The binder covers a helix on bacterial large ribosomal subunit protein uL22, where an exposed hydrophobic patch is ringed by basic side chains and bordered by loops and a strand. The structures here are models, and whether a swap raises or lowers binding is a computed prediction, never checked by measurement.

The target sequence is: MLVKASASHLPITPRKVQLVAFAIKHMKPAEAVTVLSYLNKNAASYLMKVIMQAVANAKNNHHLAPESLSFDQIIITKGMTLKRFNAGARGRGKPYQRLRSHVTVILKSRPEDDQPLVGPTPPTPITPIKKSKSKK

The starting binder, a 118-residue nanobody, is: QVQLVESGGGLVQAGGSLRLSCVVSGSFSKTDIMGWYRQAPGKQRELVAAINSEGDTMYVDSVKGRFTISKDNAKKTVYLQMNSLKPEDTADYFCNLERGPHPPSDVWGQGTQVTVSS

Predicted starting complex, target first:
């Protein structure tokens, strides 16, 4: 089951949000919120709020335990809201744009009990394969 | 198709320095994000540093000011300069590459061991 939340027109570039998403993509959502809360970056604050909304949606609307959630996908797309021209660049040279971001966080409920830890857990094959790759 | 090969690990005394390298074979794109993770025995793998195609960097707090991530696009190499090493930095260090935005996928290296003796 997938649960999502999104935010549009965030005043931060997609590349900066992508970097923060890269840092937490292997964490459980609750752990990611904690880590993001003490990063001193605007992109972390925006991503944290979208994650918190997705977790709240899963809990309140679908009655899923936050610990049963994992990241399915973090989608970051660009939006453009501002144009600036460099005064010395041939008048109507290439516009200098300030990019904004659209962020969608998609969480999945964990259908299996073999709970591989998100993040830097060694790949210990301690879990028997209940039905390997059956979700495809 | 894409492979990552780490090197530069080894044994070093506390306060010393090491430079890790991660060479990318295959295609390398501007949308890719690269980073270093580490895993100490009995602990979870954690992010150490990351760099995007525009050169923005991020570090975990425990290494900020001591470690520097950089890249050389001509050599298809990402570096981790580790200064002022501490025994708690002892771990296997893994290079990670996140490819493209659709769908995003990870490539991992085999790892290189860093041991910091006190």
């Amino acid at each position: 089951m997938l649960v999502k939340a999104s935010a549009s027109h965030l005043p931060i570039t997609p590349r900066k949000v992508q970097l923060v998403a890269f840092a937490i993509k292997h964490m459980k959502p609750a752990e990611a919120v904690t880590v993001l809360s003490y990063l001193n970056k605007n992109a972390a604050s925006y991503l944290m709020k979208v994650i918190m909304q997705a977790v709240a949606n899963a809990k309140n609307n679908h009655h899923l335990a936050p610990e049963s959630l994992s990241f399915d996908q973090i989608i970051i797309t660009k939006g453009m809201t501002l144009k600036r021209f460099n005064a010395g660049a041939r008048g109507r040279g290439k516009p200098y744009q300030r990019l904004r971001s659209h962020v969608t966080v998609i969480l999945k409920s964990r259908p299996e009990d073999d709970q591989p830890l998100v993040g830097p857990t060694p790949p210990t094959p301690i879990t028997p394969i209940k039905k390997s790759k059956s979700k495809k | 198709q894409v492979q990552l090969v780490e090197s530069g690990g080894g044994l070093v005394q506390a306060g010393g320095s090491l430079r890790l390298s991660c060479v990318v074979s295959g295609s390398f794109s501007k949308t890719d994000i690269m980073g270093w993770y580490r895993q100490a025995p009995g602990k979870q793998r954690e992010l150490v540093a990351a760099i995007n195609s525009e050169g923005d960097t991020m570090y975990v707090d425990s290494v900020k000011g001591r470690f520097t991530i950089s890249k050389d696009n001509a050599k298809k190499t990402v570096y981790l300069q580790m200064n002022s090493l501490k025994p708690e930095d002892t771990a296997d260090y893994f290079c990670n590459l996140e490819r493209g935005p659709h769908p995003p996928s990870d490539v991992w290296g085999q790892g290189t061991q860093v041991t910091v003796s006190s």

Numbering is sequential along each chain, with no antibody scheme. The target's Phe22 lies against binder Ile33, Tyr37, Ala50, Asn96 and Glu98. At one end of the helix, CDR2 meets target Arg15 and Lys16; at the other, binder Glu98 and Asp106 form salt bridges with target Lys25. Each variant is made from, and compared with, the incumbent, the best design so far.

Variant p.Thr31Pro/p.Ile33Val/p.Asn52Asp/p.Glu54Asp scores below the starting design. In CDR1, Ile33 originally rests against target Gln18, Leu19 and Phe22, while in CDR2, Asn52 hydrogen-bonds to the backbone of target Arg15. Aspartate lacks asparagine's donor group and may forfeit that bond, but the variant has no reliable pose, so the cause stays open.

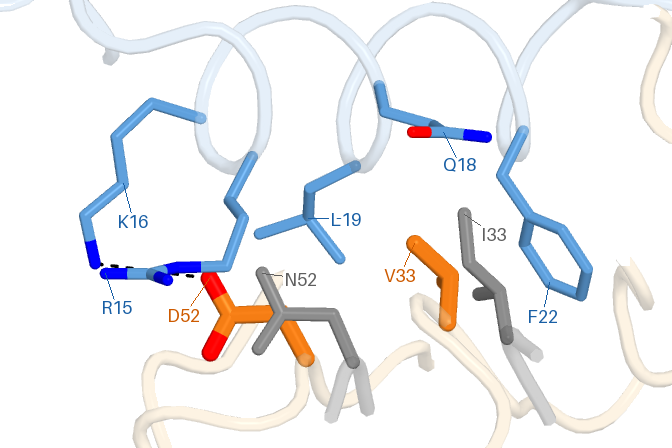
Swaps p.Ile33Val/p.Asn52Asp near target Arg15, Gln18, Leu19 and Phe22, with old side chains gray, new ones orange and target residues blue. These views use one predicted model apiece and draw its polar contacts as dashes; a bond that most other predictions lack is treated as absent in the text.

With p.Glu54Ile, computed binding is essentially unchanged, and the starting design stays. Either side chain at this CDR2 position leans on target Arg15, which suggests that the acid contributes little in this pose.

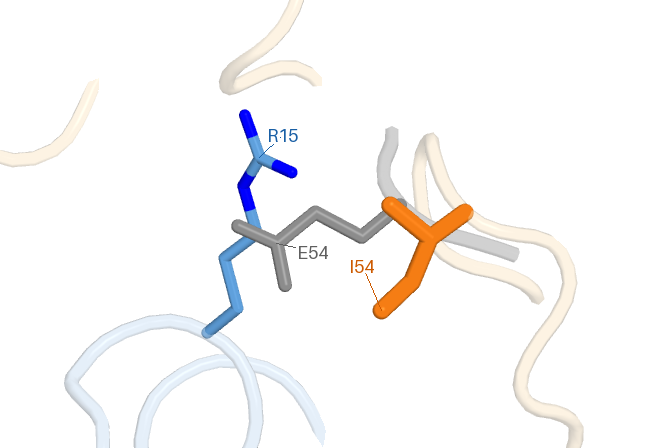
The p.Glu54Ile swap beside target Arg15.

Under p.Ile33Lys/p.Ala50Ile/p.Ser53His/p.Pro104Gly, the modelled interaction gets weaker. Binder Ile33 and Ala50 normally flank target Phe22, and binder Ser53 hydrogen-bonds to target Arg15. The variant cannot be placed with confidence; a charge on the hydrophobic patch and extra bulk beside the ring are both plausible liabilities.

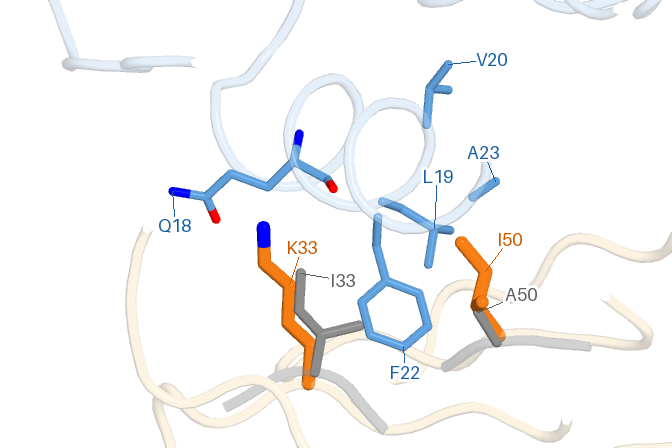
Swaps p.Ile33Lys/p.Ala50Ile, laid onto the earlier pose, near target Leu19 and Phe22.

Computed binding goes down with p.Gly35Phe/p.Glu54Tyr/p.Thr57Tyr/p.Glu98Tyr. The swaps remove binder Glu98's salt bridge to target Lys25 and put a ring where binder Gly35 just grazes target Phe22. Crowding is a reasonable guess, though no dependable pose emerges to show it.

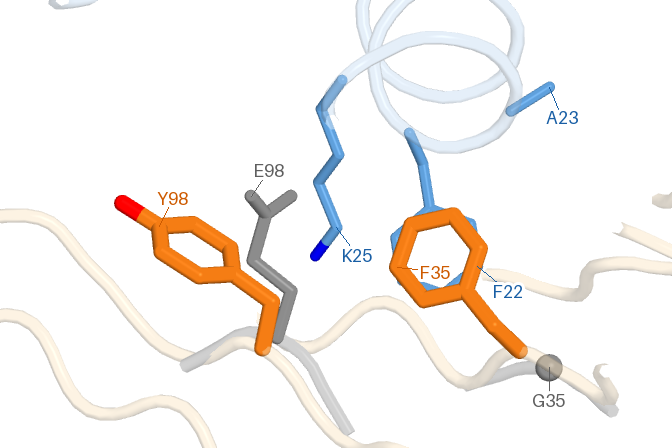
Swaps p.Gly35Phe/p.Glu98Tyr, laid onto the earlier pose, near target Phe22 and Lys25.

Variant p.Asp106Glu scores above the starting design and becomes the incumbent. This CDR3 acid keeps its salt bridge to target Lys25 and its hydrogen bond to target His26, while the pose shifts. The unchanged partners do not explain the gain, although an extra methylene may let the acid reach them more comfortably.

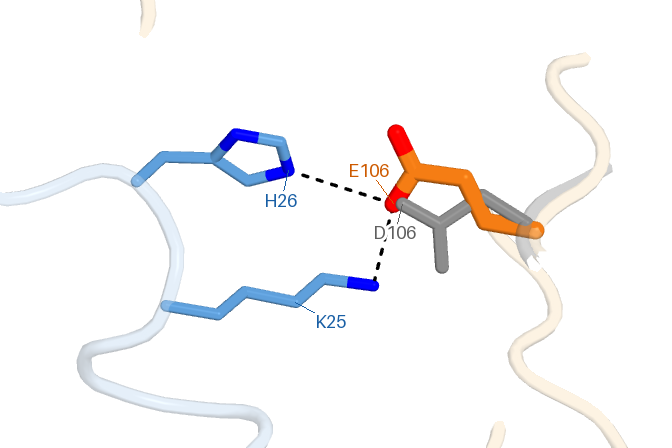
The p.Asp106Glu swap by target Lys25 and His26, with the old binder laid onto the new pose.

With p.Ala50Trp/p.Met58Leu/p.Asn96Tyr, the modelled interaction gets much weaker. In the incumbent, Ala50 and Asn96 touch target Phe22, Asn96 also hydrogen-bonds to target Lys25, and Met58 covers target Leu19, Val20 and Leu39. The variant finds no convincing pose, perhaps because the large aromatics fill the space that Phe22 needs.

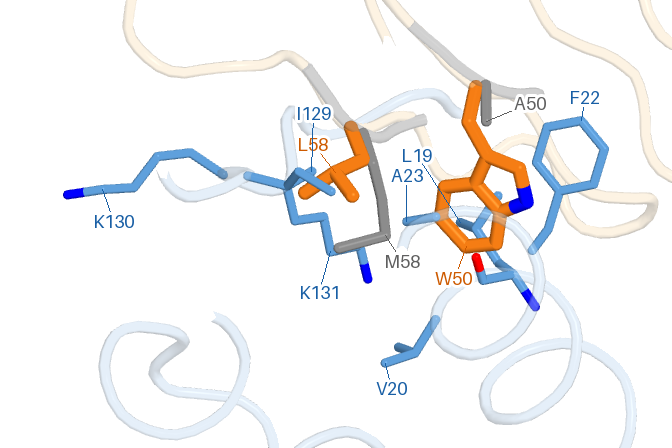
Swaps p.Ala50Trp/p.Met58Leu, laid onto the earlier pose, near target Leu19, Val20 and Phe22.

For p.Ile33Val/p.Glu98Gln/p.Pro101Tyr/p.Pro103Thr, computed binding goes up, and all four swaps carry forward. The CDR3 prolines only skim the target's strand. In the shifted pose, binder Tyr101 pairs backbone to backbone with target Ile76 and lies against target Pro14, Arg15 and Gln18. Binder Thr103 pairs likewise with target Ile74, adding a side-chain hydrogen bond to that backbone.

Proline has no amide hydrogen to donate, so replacing it plausibly frees the loop to pair with the strand, though no swap is tested alone. Meanwhile, binder Val33 still touches target Gln18 and Phe22, binder Gln98 holds target Lys25 by a hydrogen bond in place of the salt bridge, and the backbones of binder Thr31 and Gly100 gain hydrogen bonds to target Gln18.

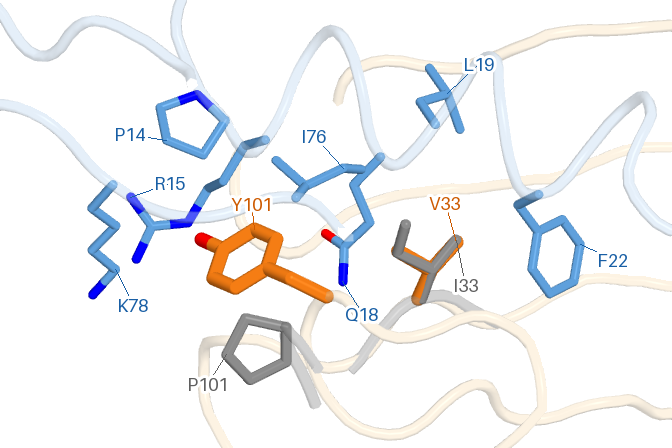
Swaps p.Ile33Val/p.Pro101Tyr near target Pro14, Gln18, Phe22 and Ile76, with the old binder laid onto the new pose.

Variant p.Glu54Val/p.Asp56Tyr/p.Gly100Pro scores far below the incumbent. Binder Glu54 by now forms a salt bridge with target Arg15, as binder Asp56 does with target Lys16, and both charges disappear. Proline could also disturb the backbone bond from binder Gly100 to target Gln18. With no trustworthy pose, these possible costs cannot be separated.

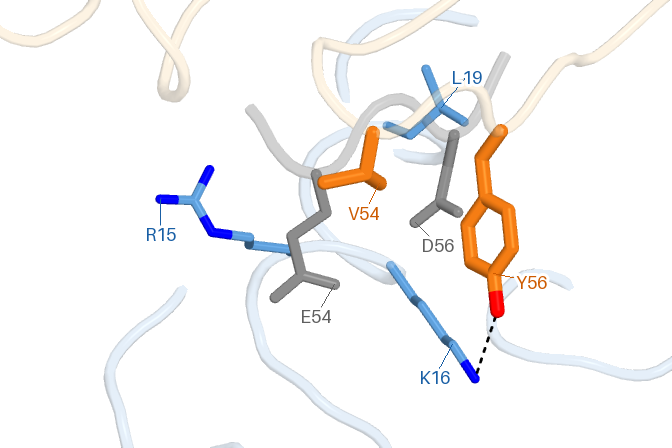
Swaps p.Glu54Val/p.Asp56Tyr beside target Arg15, Lys16 and Leu19.

The modelled interaction gets weaker with p.Lys30Trp/p.Gln98Met/p.Gly100Thr. Binder Trp30 finds no steady partner, and binder Met98 touches target Ala21, Phe22 and Lys25 but gives up the hydrogen bond to the lysine. Binder Thr100 takes over the backbone pairing with target Ile76 from its neighbour Tyr101. Binder Thr31 loses its bond to target Gln18, and binder His102 leaves target Ile75, so the new contacts seem to come at the expense of established ones.

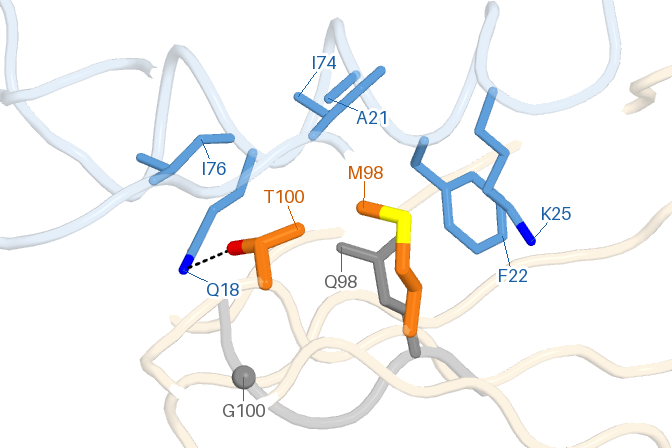
Swaps p.Gln98Met/p.Gly100Thr among target Gln18, Phe22, Lys25 and Ile76.

With p.Lys30Glu/p.Met34Arg/p.Asn96Gln/p.Thr103Tyr, computed binding goes down. Binder Tyr103 keeps the backbone pairing with target Ile74 and reaches more surface, but loses threonine's side-chain bond. Binder Gln96 adds a hydrogen bond to target His26, while binder positions 30 and 34 remain marginal. The contacts give no clear explanation; position 34 usually faces a nanobody's core, where arginine would sit poorly.

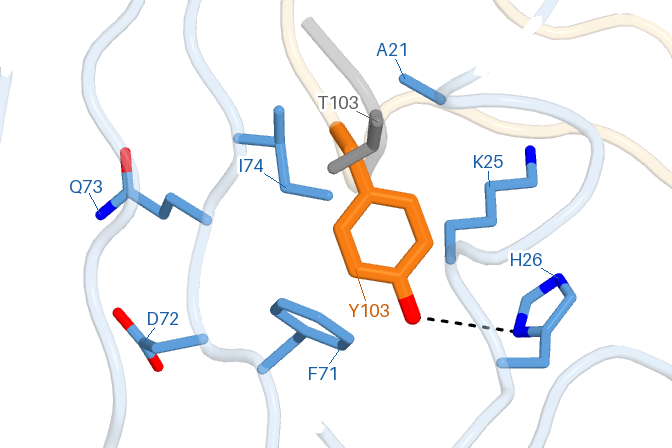
The p.Thr103Tyr swap near target Lys25, His26, Gln73 and Ile74.

Variant p.Ala50Asn/p.Asp56Leu/p.Tyr101Phe/p.Glu106Ala scores far below the incumbent. It removes the acids paired with target Lys16 and Lys25, puts a polar group beside target Phe22, and yields no credible pose. Phenylalanine keeps the ring of binder Tyr101 and looks the mildest change, but its own effect is unknown.

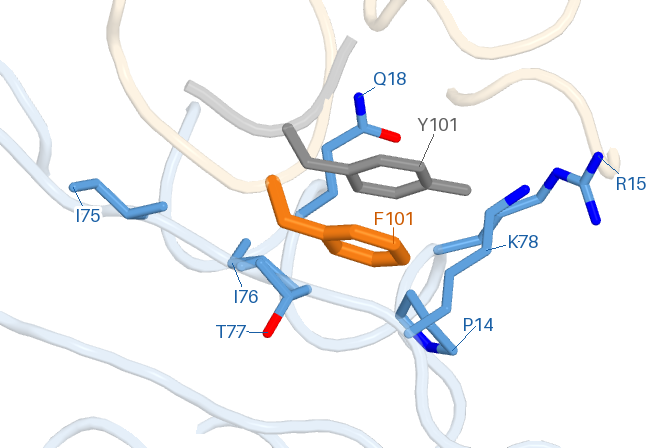
The p.Tyr101Phe swap, laid onto the earlier pose, near target Pro14, Arg15, Gln18 and Ile76.

Under p.Thr31Asp/p.Met58Ile/p.His102Asn, the modelled interaction gets stronger, giving a new incumbent. In CDR1, Asp31 keeps the backbone bond to target Gln18 and adds a salt bridge to target Arg15. In CDR2, Ile58 stays on target Leu19, Val20 and Lys41, exchanging target Leu39 for Ala23. Binder Asn102 retains the hydrogen bond to target Gln73 but lets go of target Ile75. The added charge pair is an attractive explanation, though the gain belongs to the set.

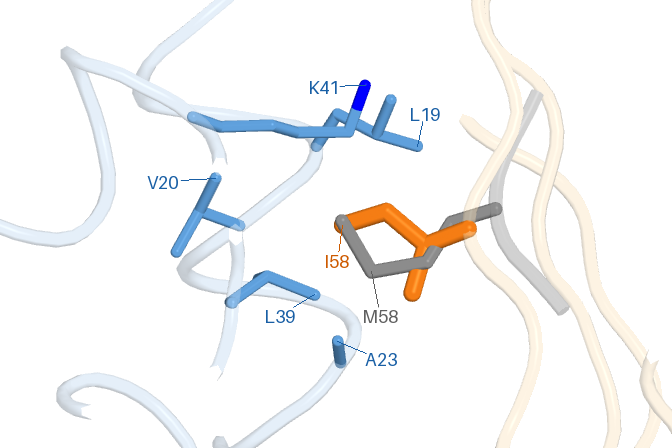
The p.Met58Ile swap among target Leu19, Val20, Ala23, Leu39 and Lys41.

For p.Ile51Glu/p.Ile58Val/p.Thr103Asn/p.Glu106Leu, computed binding goes down sharply. Binder Asn103 loses the pairing with target Ile74, and binder Leu106 cannot replace the acid's bonds to target Lys25 and His26. Binder Asn102 and Pro104 lose their hold on target Gln73, and binder Trp108 leaves target His26, as though CDR3 were peeling away. The smaller Val58 covers less of the target's helix, and a new backbone bond from binder Arg45 to target His26 evidently does not compensate.

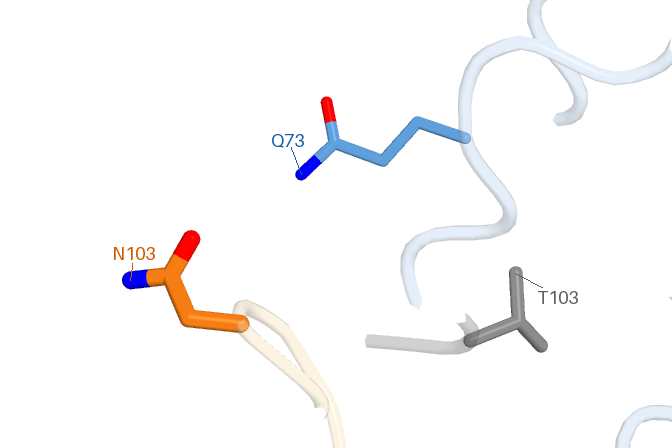
The p.Thr103Asn swap near target Gln73, with the old binder laid onto the new pose.

The pair p.Gly35Arg/p.Ser53Arg makes the modelled interaction much weaker. Binder Gly35 sits close to target Phe22, and binder Ser53 hydrogen-bonds to target Arg15. No settled pose results, but the arginines bring bulk and positive charge toward an already basic surface, so crowding and repulsion are both plausible.

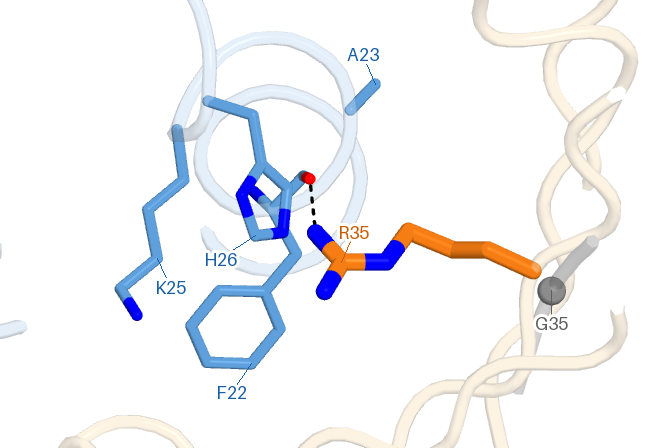
The p.Gly35Arg swap near target Phe22, Ala23, Lys25 and His26.

Variant p.Lys30Asp/p.Pro104Arg scores above the incumbent and replaces it. Where binder Lys30 only brushes target Arg15, Asp30 hydrogen-bonds to it through its own backbone. Binder Arg104 keeps the contact with target Gln73 and adds a salt bridge to target Asp72, while binder Thr103 gains contact with target Ala21. Both swaps suit the local charge, and either could account for the improvement.

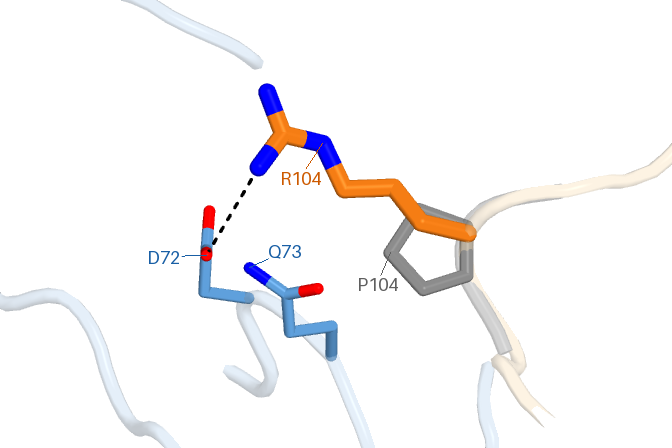
The p.Pro104Arg swap beside target Asp72 and Gln73, with the old binder laid onto the new pose.

That variant is the best overall, with computed binding far above that of the start. It carries p.Lys30Asp/p.Thr31Asp/p.Ile33Val/p.Met58Ile/p.Glu98Gln/p.Pro101Tyr/p.His102Asn/p.Pro103Thr/p.Pro104Arg/p.Asp106Glu.

Its sequence is: QVQLVESGGGLVQAGGSLRLSCVVSGSFSDDDVMGWYRQAPGKQRELVAAINSEGDTIYVDSVKGRFTISKDNAKKTVYLQMNSLKPEDTADYFCNLQRGYNTRSEVWGQGTQVTVSS

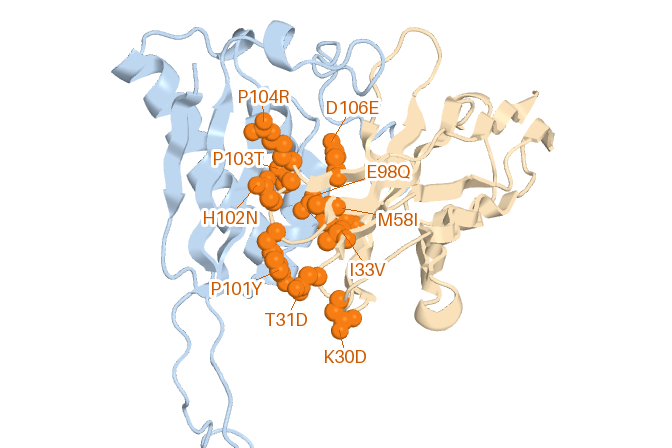
The whole final complex, with the target pale blue, the binder pale orange and side chains that differ from the start as orange spheres.

The predictions favor a binder that leaves room for target Phe22, lining the space with Val33, Tyr37, Leu47 and Ala50 and keeping glycine at 35. An aliphatic side chain such as Ile58 covers the adjoining hydrophobic patch. Around this centre they favor complementary charges: binder Asp31 and Glu54 at target Arg15, binder Asp56 at target Lys16, and binder Glu106 at target Lys25, supported by the amides of binder Asn96 and Gln98. An added positive charge fits at binder position 104, opposite target Asp72.

Along the strand, the predictions favor a CDR3 that pairs through its backbone with target Ile74 and Ile76, with an aromatic ring at binder position 101 and a small hydroxyl-bearing residue at 103. They argue against proline at those two positions, bulky groups at binder positions 35 and 50, positive charge facing the helix, and removal of the acids at 56 and 106. Most of these preferences are inferred from swaps made together, so they are firmer as a pattern than for any single residue.